Engineer: The target is phosphoribosyl-ATP pyrophosphohydrolase, with this sequence: MSDTLQNTAEWFRQASPTPSAQNLSTQMGVHFEEVREMILELTPRTPEADVILKAANAALENLQALLKRDATAIGVHPGDHKLFLDSLCDQIVTATGVGTFFGMDVPGAMAEVNASNWSKFVDGKPIRDPDTQKILKGPDYFKPDLTKYLPQ

The starting minibinder is: MSLEEMARDAEENLEFLERAALNPDISRETMNFAAAAFLTKALRYAQEAKDRGDRESVERFKRIADRLREAQEEYDRLRQ

Backbone model:
């Protein structure tokens, strides 16, 4: 039985087998970009909440931009690696919890997203734009459709 | 991201903050958080414009930064 989290980790190992310092910093920035995208889907019900959401989005955008631009600006002290890993695990746990409390099928949705990510590859390998080094979408790429994972 | 898209974004943030300054339901801490976040972003846009050699855009973003500070000051003035 395949583990979606294990398959996602393997996807990243195939995509960047020897990640540079800039690759690592950029990946942290992309992670915060996903948080910003979630914030944009929240609906404030008070003026105070509206201001807080917009400010948080802007603050995370500033952090994201720094991480994507300058690999030397932010790092993780080797002595804090255990705490950092614990934090990453807690983010996975709490994101799953949010979706579960909404009645969403997060495990099914993750399997769909994982399959979509792998569909970018050709024969299990990334294809890169020679100019930008971005991973291209192979000919069999499909977008995930998460509709069936929403609550009934 | 084009400089015009950055300007539109920064102006939308400014207009939003100016409205927030007039709203009695907005706490000082929240106003200060938003002002700091929007100011940092406007100054980052000014630096991007400078790196691209667009002096007109640099001045535009600096004026937006000044107005963000003014909105924060207006918030304070209205609560004295």
């Amino acid at each position: 039985m395949s583990d979606t989290l294990q398959n996602t980790a393997e996807w990243f190992r195939q995509a960047s087998p020897t990640p540079s310092a800039q690759n690592l910093s950029t990946q942290m920035g992309v992670h915060f970009e996903e948080v910003r995208e979630m914030i944009l889907e929240l609906t404030p019900r008070t003026p105070e909440a509206d201001v807080i959401l917009k400010a948080a989005n802007a603050a995370l955008e500033n952090l994201q931009a720094l991480l994507k631009r300058d690999a030397t600006a932010i790092g993780v002290h080797p002595g804090d690696h255990k705490l950092f890993l614990d934090s990453l695990c807690d983010q996975i746990v709490t994101a799953t919890g949010v979706g579960t409390f909404f009645g969403m099928d997060v495990p099914g949705a993750m399997a769909e997203v994982n399959a979509s990510n792998w569909s970018k590859f050709v024969d299990g390998k990334p294809i890169r734009d020679p100019d930008t080094q971005k991973i291209l979408k192979g000919p069999d790429y499909f977008k995930p459709d998460l509709t069936k994972y929403l609550p009934q | 991201m084009s400089l015009e898209e950055m300007a539109r974004d920064a102006e939308e943030n400014l207009e939003f903050l100016e409205r927030a300054a007039l709203n009695p339901d907005i706490s000082r801490e929240t106003m200060n958080f938003a002002a700091a976040a929007f100011l940092t972003k406007a100054l980052r846009y000014a630096q991007e414009a400078k790196d691209r050699g667009d002096r007109e855009s640099v001045e535009r973003f600096k004026r937006i930064a000044d107005r963000l500070r003014e909105a924060q000051e207006e918030y304070d003035r209205l609560r004295q």

Analyst: All structures and binding outcomes here are computed, and none is measured.

Engineer: The first variant carries F16S, D25R and F38L. Binder F16 rests against target D50, V51 and K54, F38 against target K54 and A58, and loop residue D25 grazes target P47 and E48. What happens?

Analyst: It is expected to be a much weaker binder. S16 hydrogen-bonds to target D50 and keeps K54 but loses V51, L38 makes no lasting contact, and R25 only brushes target E48. The binder's loop contacts shift too, with S27 losing its backbone hydrogen bond to that glutamate. Removing both rings probably costs nonpolar burial that a serine's hydrogen bond cannot repay.

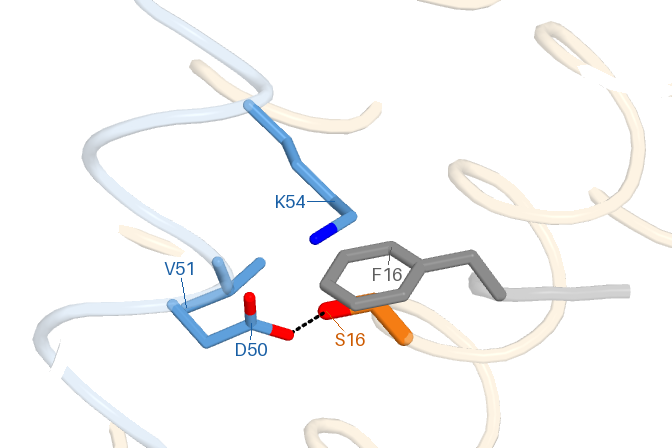
F16S beside target D50, V51 and K54, with the old side chain gray, the new one orange and target residues blue. The close-ups each come from a single predicted structure, whose polar contacts are dashed; the discussion ignores those that don't recur across predictions.

Engineer: Next are A20G, A34S and R44Q. Both alanines lightly touch target V51, and A34 also A55. Binder R44 forms a salt bridge with target E61, hydrogen-bonds to N62 and lies against A65.

Analyst: These mutations are predicted to weaken binding greatly. The binder cannot be placed reliably, so its new contacts are unknown. Glutamine lacks the charge for a salt bridge, and glycine may loosen the first helix.

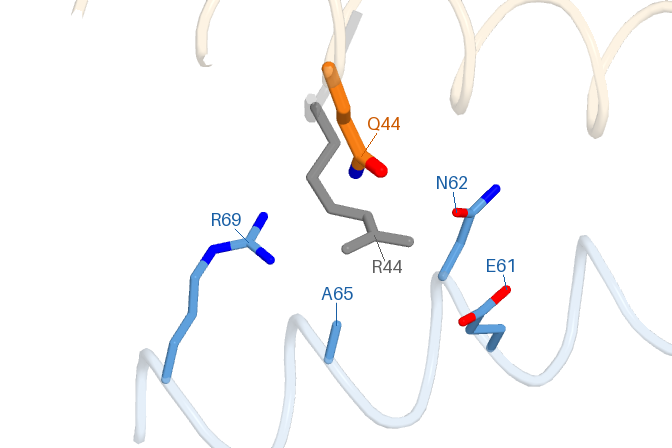
R44Q with target E61, N62, A65 and R69.

Engineer: What about F16R, T30L and T40Y? Binder F16 covers target D50, V51 and K54. T30 hydrogen-bonds to target E48 and sits against V51 and I52, while T40 meets target N62.

Analyst: The calculation strongly disfavors this variant and gives no dependable complex. Leucine cannot supply threonine's hydrogen bond, and arginine would put positive charge near target K54. Either could contribute.

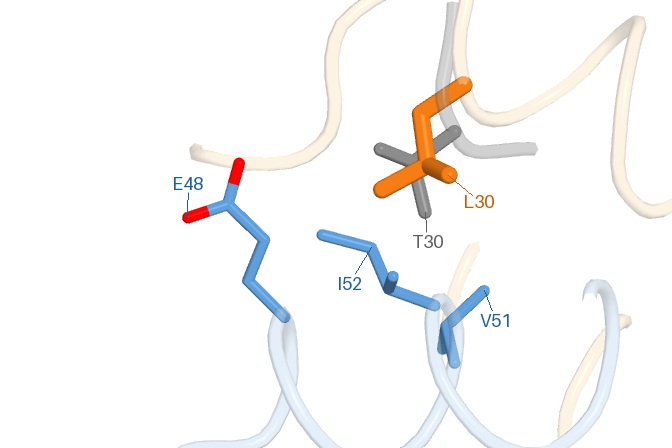
T30L with target E48, V51 and I52.

Engineer: Suppose position 16 stays aromatic, with F16W, F33M and A34N. Binder F33 lies over target A55, A56 and A59, next to the marginal contact from A34.

Analyst: It is far inferior by the score, and its placement is uncertain. Target alanines offer a shallow nonpolar surface, which may suit a flat ring better than flexible methionine. Tryptophan and asparagine also need more room than the residues they replace.

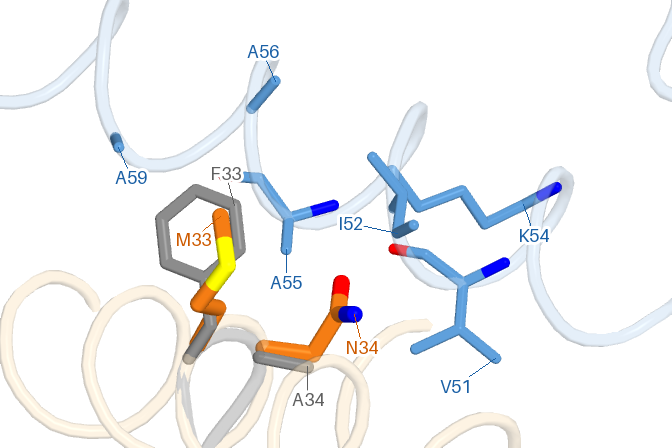
F33M and A34N, overlaid on the earlier design's pose, with target V51, I52, K54, A55, A56 and A59.

Engineer: And F16Y, A34L and K41R? The first two positions flank target V51, and binder K41 lies along target E61 in a salt bridge.

Analyst: The set is predicted to diminish binding sharply, with no trustworthy arrangement of the chains. Tyrosine keeps the ring and arginine the charge, so crowding by L34 is a plausible cause, though it is not isolated.

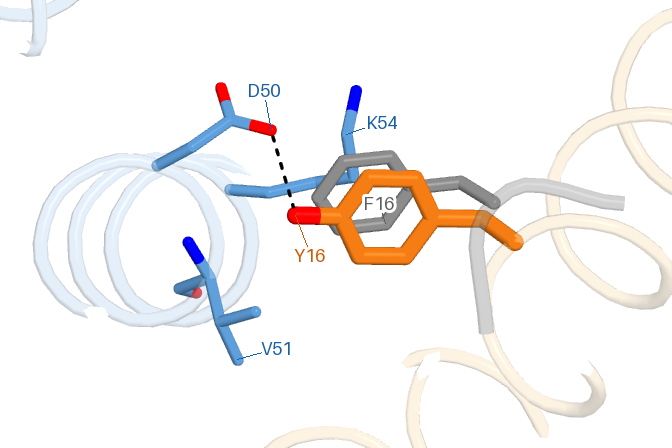
F16Y with target D50, V51 and K54.

Engineer: Now N13L, R19E and R60K. Binder N13 and R19 are in the first helix and R60 in the third, and none has a lasting target contact.

Analyst: This variant is expected to be a stronger binder, and it becomes the baseline. The new residues make no lasting contacts either, so the interface does not explain the gain. Leucine favors helices more than asparagine does and might steady the fold.

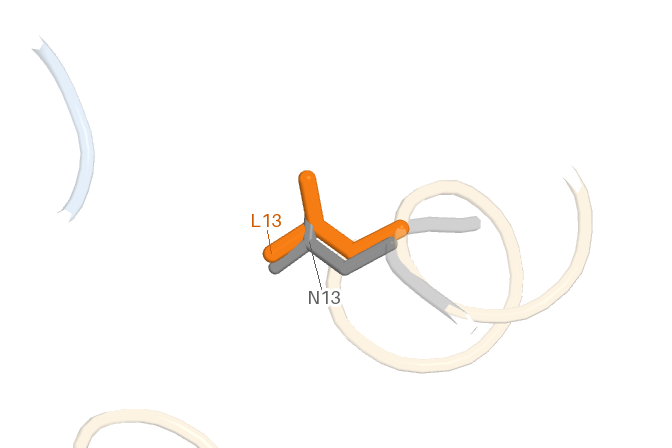
N13L, with no target residue near enough to draw.

Engineer: How do D25N, A34Q and D51N fare? All replace glancing contacts: binder D25 with target P47 and E48, A34 with target V51 and A55, and binder D51 with target R69.

Analyst: They are heavily disfavored by the calculation, and the binding geometry is unresolved. Glutamine may be too large and polar where binder A34 faces nonpolar residues. D51N could also remove a weak attraction to target R69.

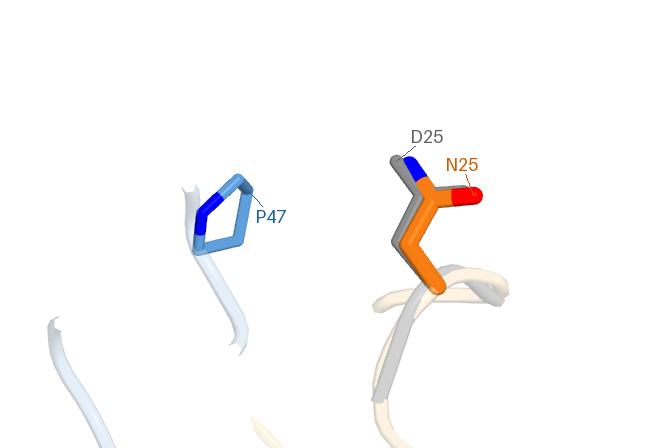
D25N, overlaid on the earlier design's pose, near target P47.

Engineer: Take A20E, F33W and E48A. Binder A20 skims target V51, F33 covers target A55, A56 and A59, and the binder's own E48 has no regular partner.

Analyst: A much weaker binder is expected. E20 now presses against target V51, and binder A48 stays uninvolved. W33 keeps target A55 and A56 but trades A59 for I52, while binder A37 loses a contact with target A55 and I26 gains one with target E48. The larger ring may disturb the fit, and a charge beside valine may be costly to bury.

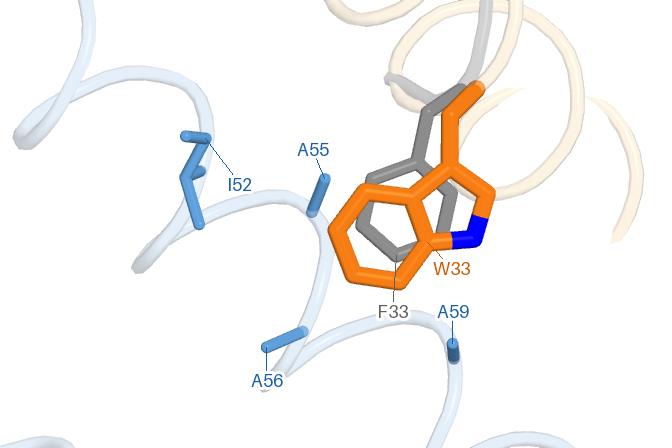
F33W with target I52, A55, A56 and A59.

Engineer: Then come F38Q, T40N and K41N, all in the second helix. The old residues meet target K54 and A58, N62, and E61, respectively.

Analyst: The prediction is that they weaken binding severely, with no reliable docked structure. The ring and the salt-bridging charge disappear together, and the asparagines may destabilize the helix.

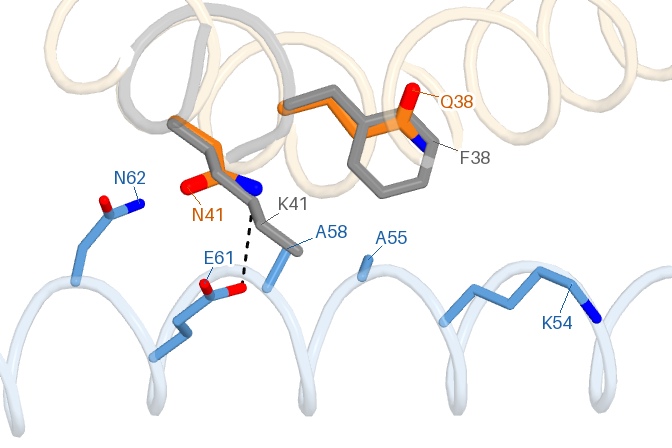
K41N and F38Q with target K54, A55, A58, E61 and N62.

Engineer: What if the replacements are nonpolar, as in A20M, F33L and F38L? Binder A20 borders target V51, and the two rings span target K54, A55, A56, A58 and A59.

Analyst: By the score this is greatly inferior, and no convincing complex emerges. Nonpolar character alone may be insufficient, since leucine covers less surface than phenylalanine. Methionine's added bulk could also interfere.

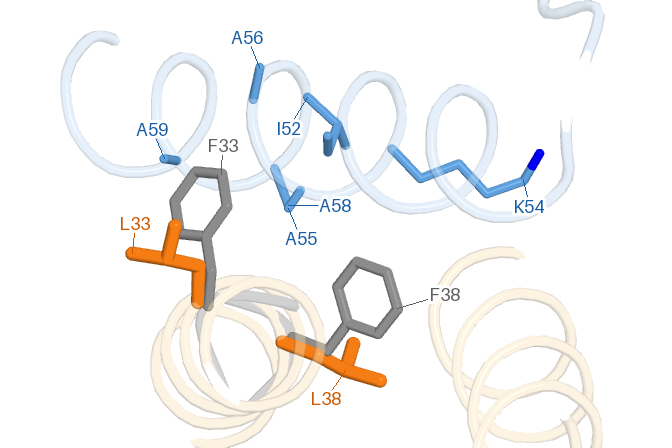
F33L and F38L with target I52, K54, A55, A56, A58 and A59.

Engineer: Consider N23Y, S27D and F38Y. In the binder's loop, N23 brushes target P47, and S27 hydrogen-bonds to target E48 through both backbone and side chain. F38 adjoins target K54 and A58.

Analyst: Binding is predicted to diminish steeply, and the binder's position is unclear. Aspartate would replace a hydrogen-bond donor with a negative charge facing target E48. Repulsion is likely, although the tyrosines may share responsibility.

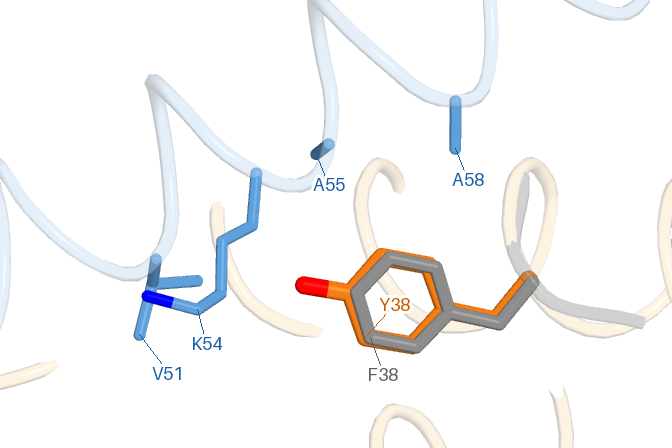
F38Y with target V51, K54, A55 and A58.

Engineer: What of D25E, A36G and D54S? Binder D25 just reaches target P47 and E48, while binder A36 and D54 have no consistent contact.

Analyst: These are predicted to strengthen binding, and all three join the baseline. E25 now rests against target P47, whereas G36 and S54 remain out of contact. Glutamate's extra methylene may help it reach the proline ring, but no mutation can take sole credit.

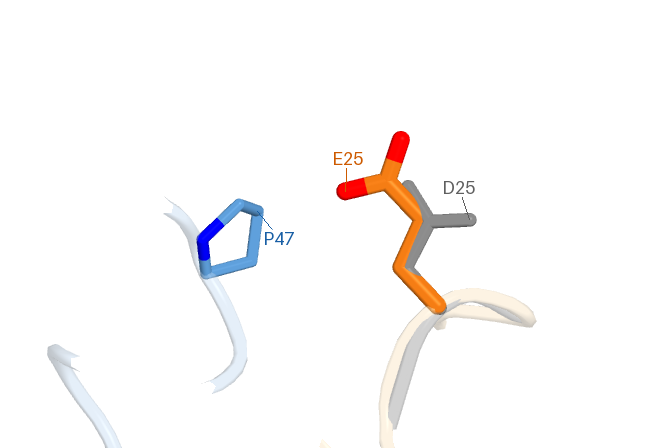
D25E beside target P47.

Engineer: Next, F33L, F38Q and R44K. The binder's rings cover the target's alanines and K54, and R44 engages target E61, N62 and A65.

Analyst: The calculation disfavors them by a wide margin, leaving the new contacts undetermined. Losing both rings probably matters. Lysine keeps the charge, but may not bridge target E61 and N62 as arginine's broad end group does.

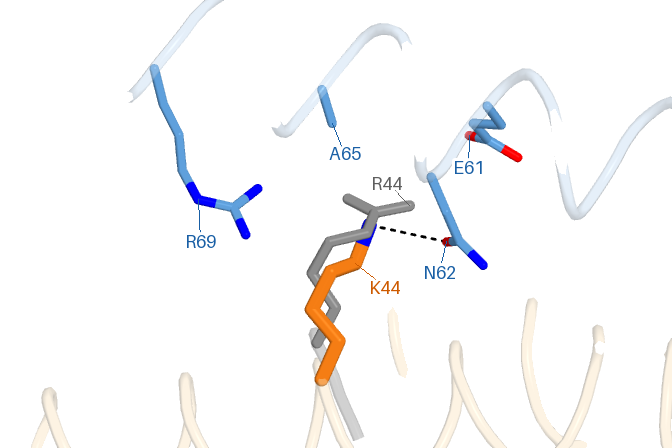
R44K with target E61, N62, A65 and R69.

Engineer: How about A34Y, A37M and R44N? Binder A34 grazes target V51 and A55. A37 nestles against target A55, A58 and A59, its backbone hydrogen-bonding to N62, and R44 pairs with target E61.

Analyst: This should be a far weaker binder according to the prediction, which offers no credible placement. The alanines probably let the helices approach closely, and large side chains could force them apart. Asparagine also forfeits the salt bridge.

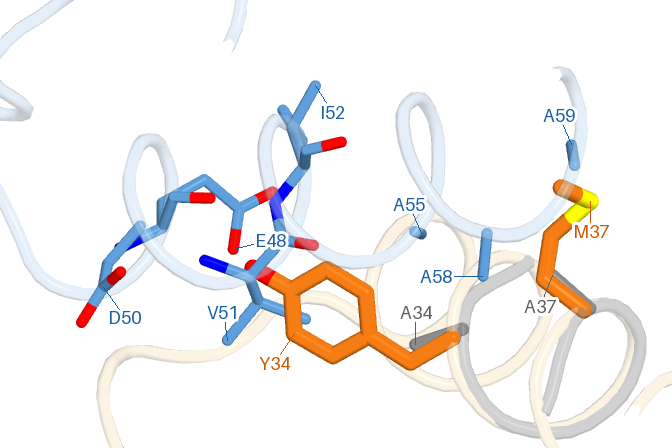
A37M and A34Y, overlaid on the earlier design's pose, with target V51, I52, A55, A58 and A59.

Engineer: And R28P, R55E and R67K? Binder R28 is at the start of the second helix and the others are in the third, none in regular contact with the target.

Analyst: Predicted binding is essentially unchanged, so the baseline stays. The replacements do not engage the target, though binder E25 loses its contact with target P47. Proline is often tolerated at the start of a helix, which may apply here.

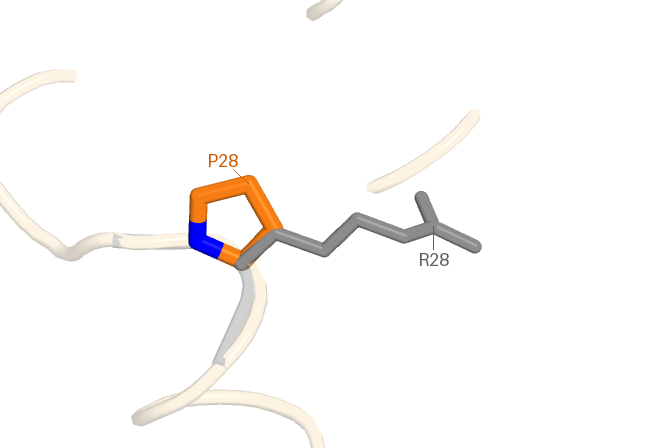
R28P, with no target residue close enough to show.

Engineer: Suppose R28P and R55E come with E74L instead. Binder E74, in the third helix, also lacks a target partner.

Analyst: The variant is about level by the score and is not adopted. Again the new residues make no lasting contact, and binder E25 leaves target P47. These two results suggest that the P47 contact is dispensable.

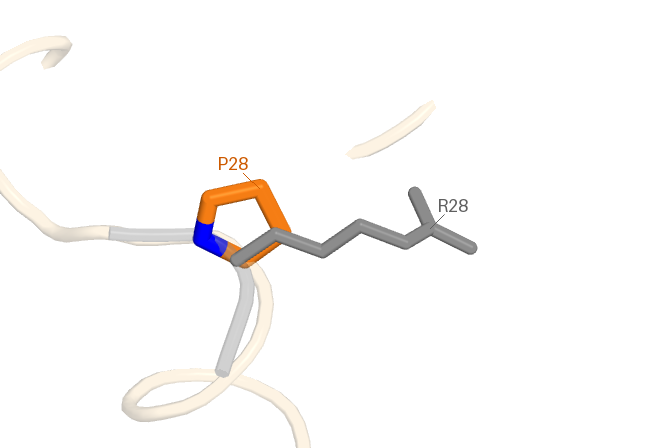
R28P in this variant, with no target residue within drawing range.

Engineer: What about T30I, F38W and T40L? Binder T30 hydrogen-bonds to target E48 beside V51 and I52, F38 meets target K54 and A58, and T40 touches target N62.

Analyst: They are predicted to weaken binding drastically, and the modelled complex is unreliable. Isoleucine keeps threonine's branching but lacks its hydroxyl, so the hydrogen bond would go, as with T30L. The added bulk at 38 and 40 may also fit poorly.

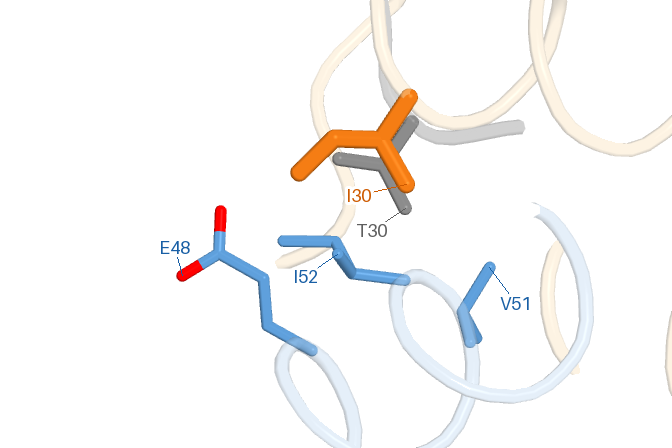
T30I with target E48, V51 and I52.

Engineer: Now E25D, F38Y and K60R. Binder E25 touches target P47, F38 lies against target K54 and A58, and K60 has no lasting contact.

Analyst: This variant is strongly disfavored by the calculation. Y38 keeps both partners and adds target A55, and binder I26 gains target E48. D25 only skims that glutamate, and R60 stays uninvolved. The contacts do not explain so large a drop. Two mutations restore starting residues, which casts suspicion on tyrosine's hydroxyl near a nonpolar surface, without isolating it.

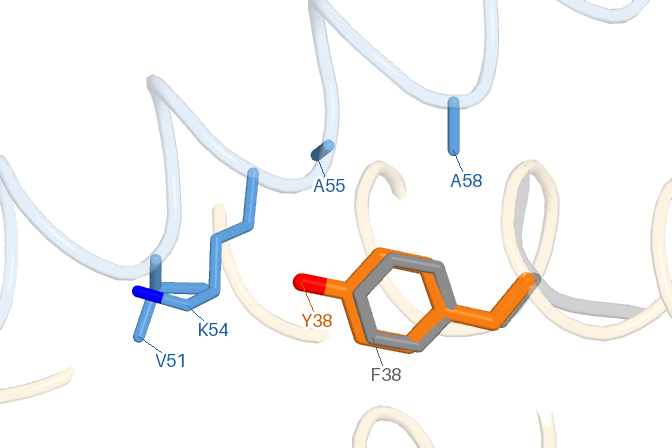
F38Y alongside target V51, K54, A55 and A58.

Engineer: Which design is best overall?

Analyst: The one carrying N13L, R19E, D25E, A36G, D54S and R60K, which is expected to be a stronger binder than the start and has a confidently modelled interface. Its sequence is: MSLEEMARDAEELLEFLEEAALNPEISRETMNFAAGAFLTKALRYAQEAKDRGSRESVEKFKRIADRLREAQEEYDRLRQ

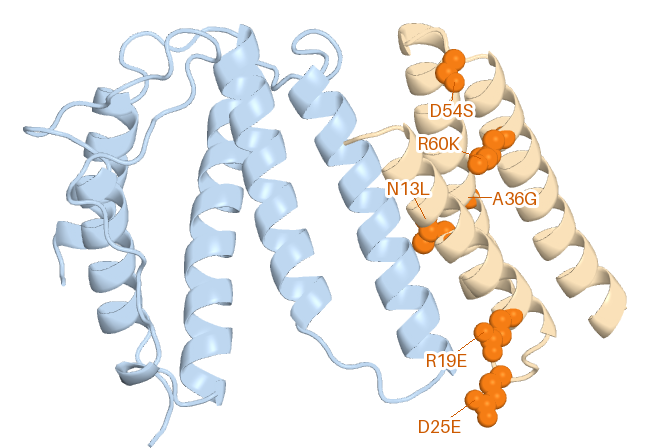
The final complex, with the target pale blue, the binder pale orange and side chains that differ from the start as orange spheres.

Engineer: What does this target want from a binder?

Analyst: The predictions favor nonpolar coverage of the target helix from V51 to A59, with polar anchors at both ends. Binder F16, F33 and F38 supply flat rings, I26 covers target P47 and V51, and small alanines at 34 and 37 appear to allow close approach. At one end, binder S27 and T30 donate hydrogen bonds to target E48. At the other, binder K41 and R44 form salt bridges with target E61, while T40, R44 and the A37 backbone engage target N62.

The predictions argue against replacing those phenylalanines, enlarging those alanines, removing the hydroxyls or positive charges, or facing target E48 with an acid. Because the mutations came in groups, each preference is an inference. Both predicted gains came from changes at the edge of the interface or away from it, with the central contacts preserved.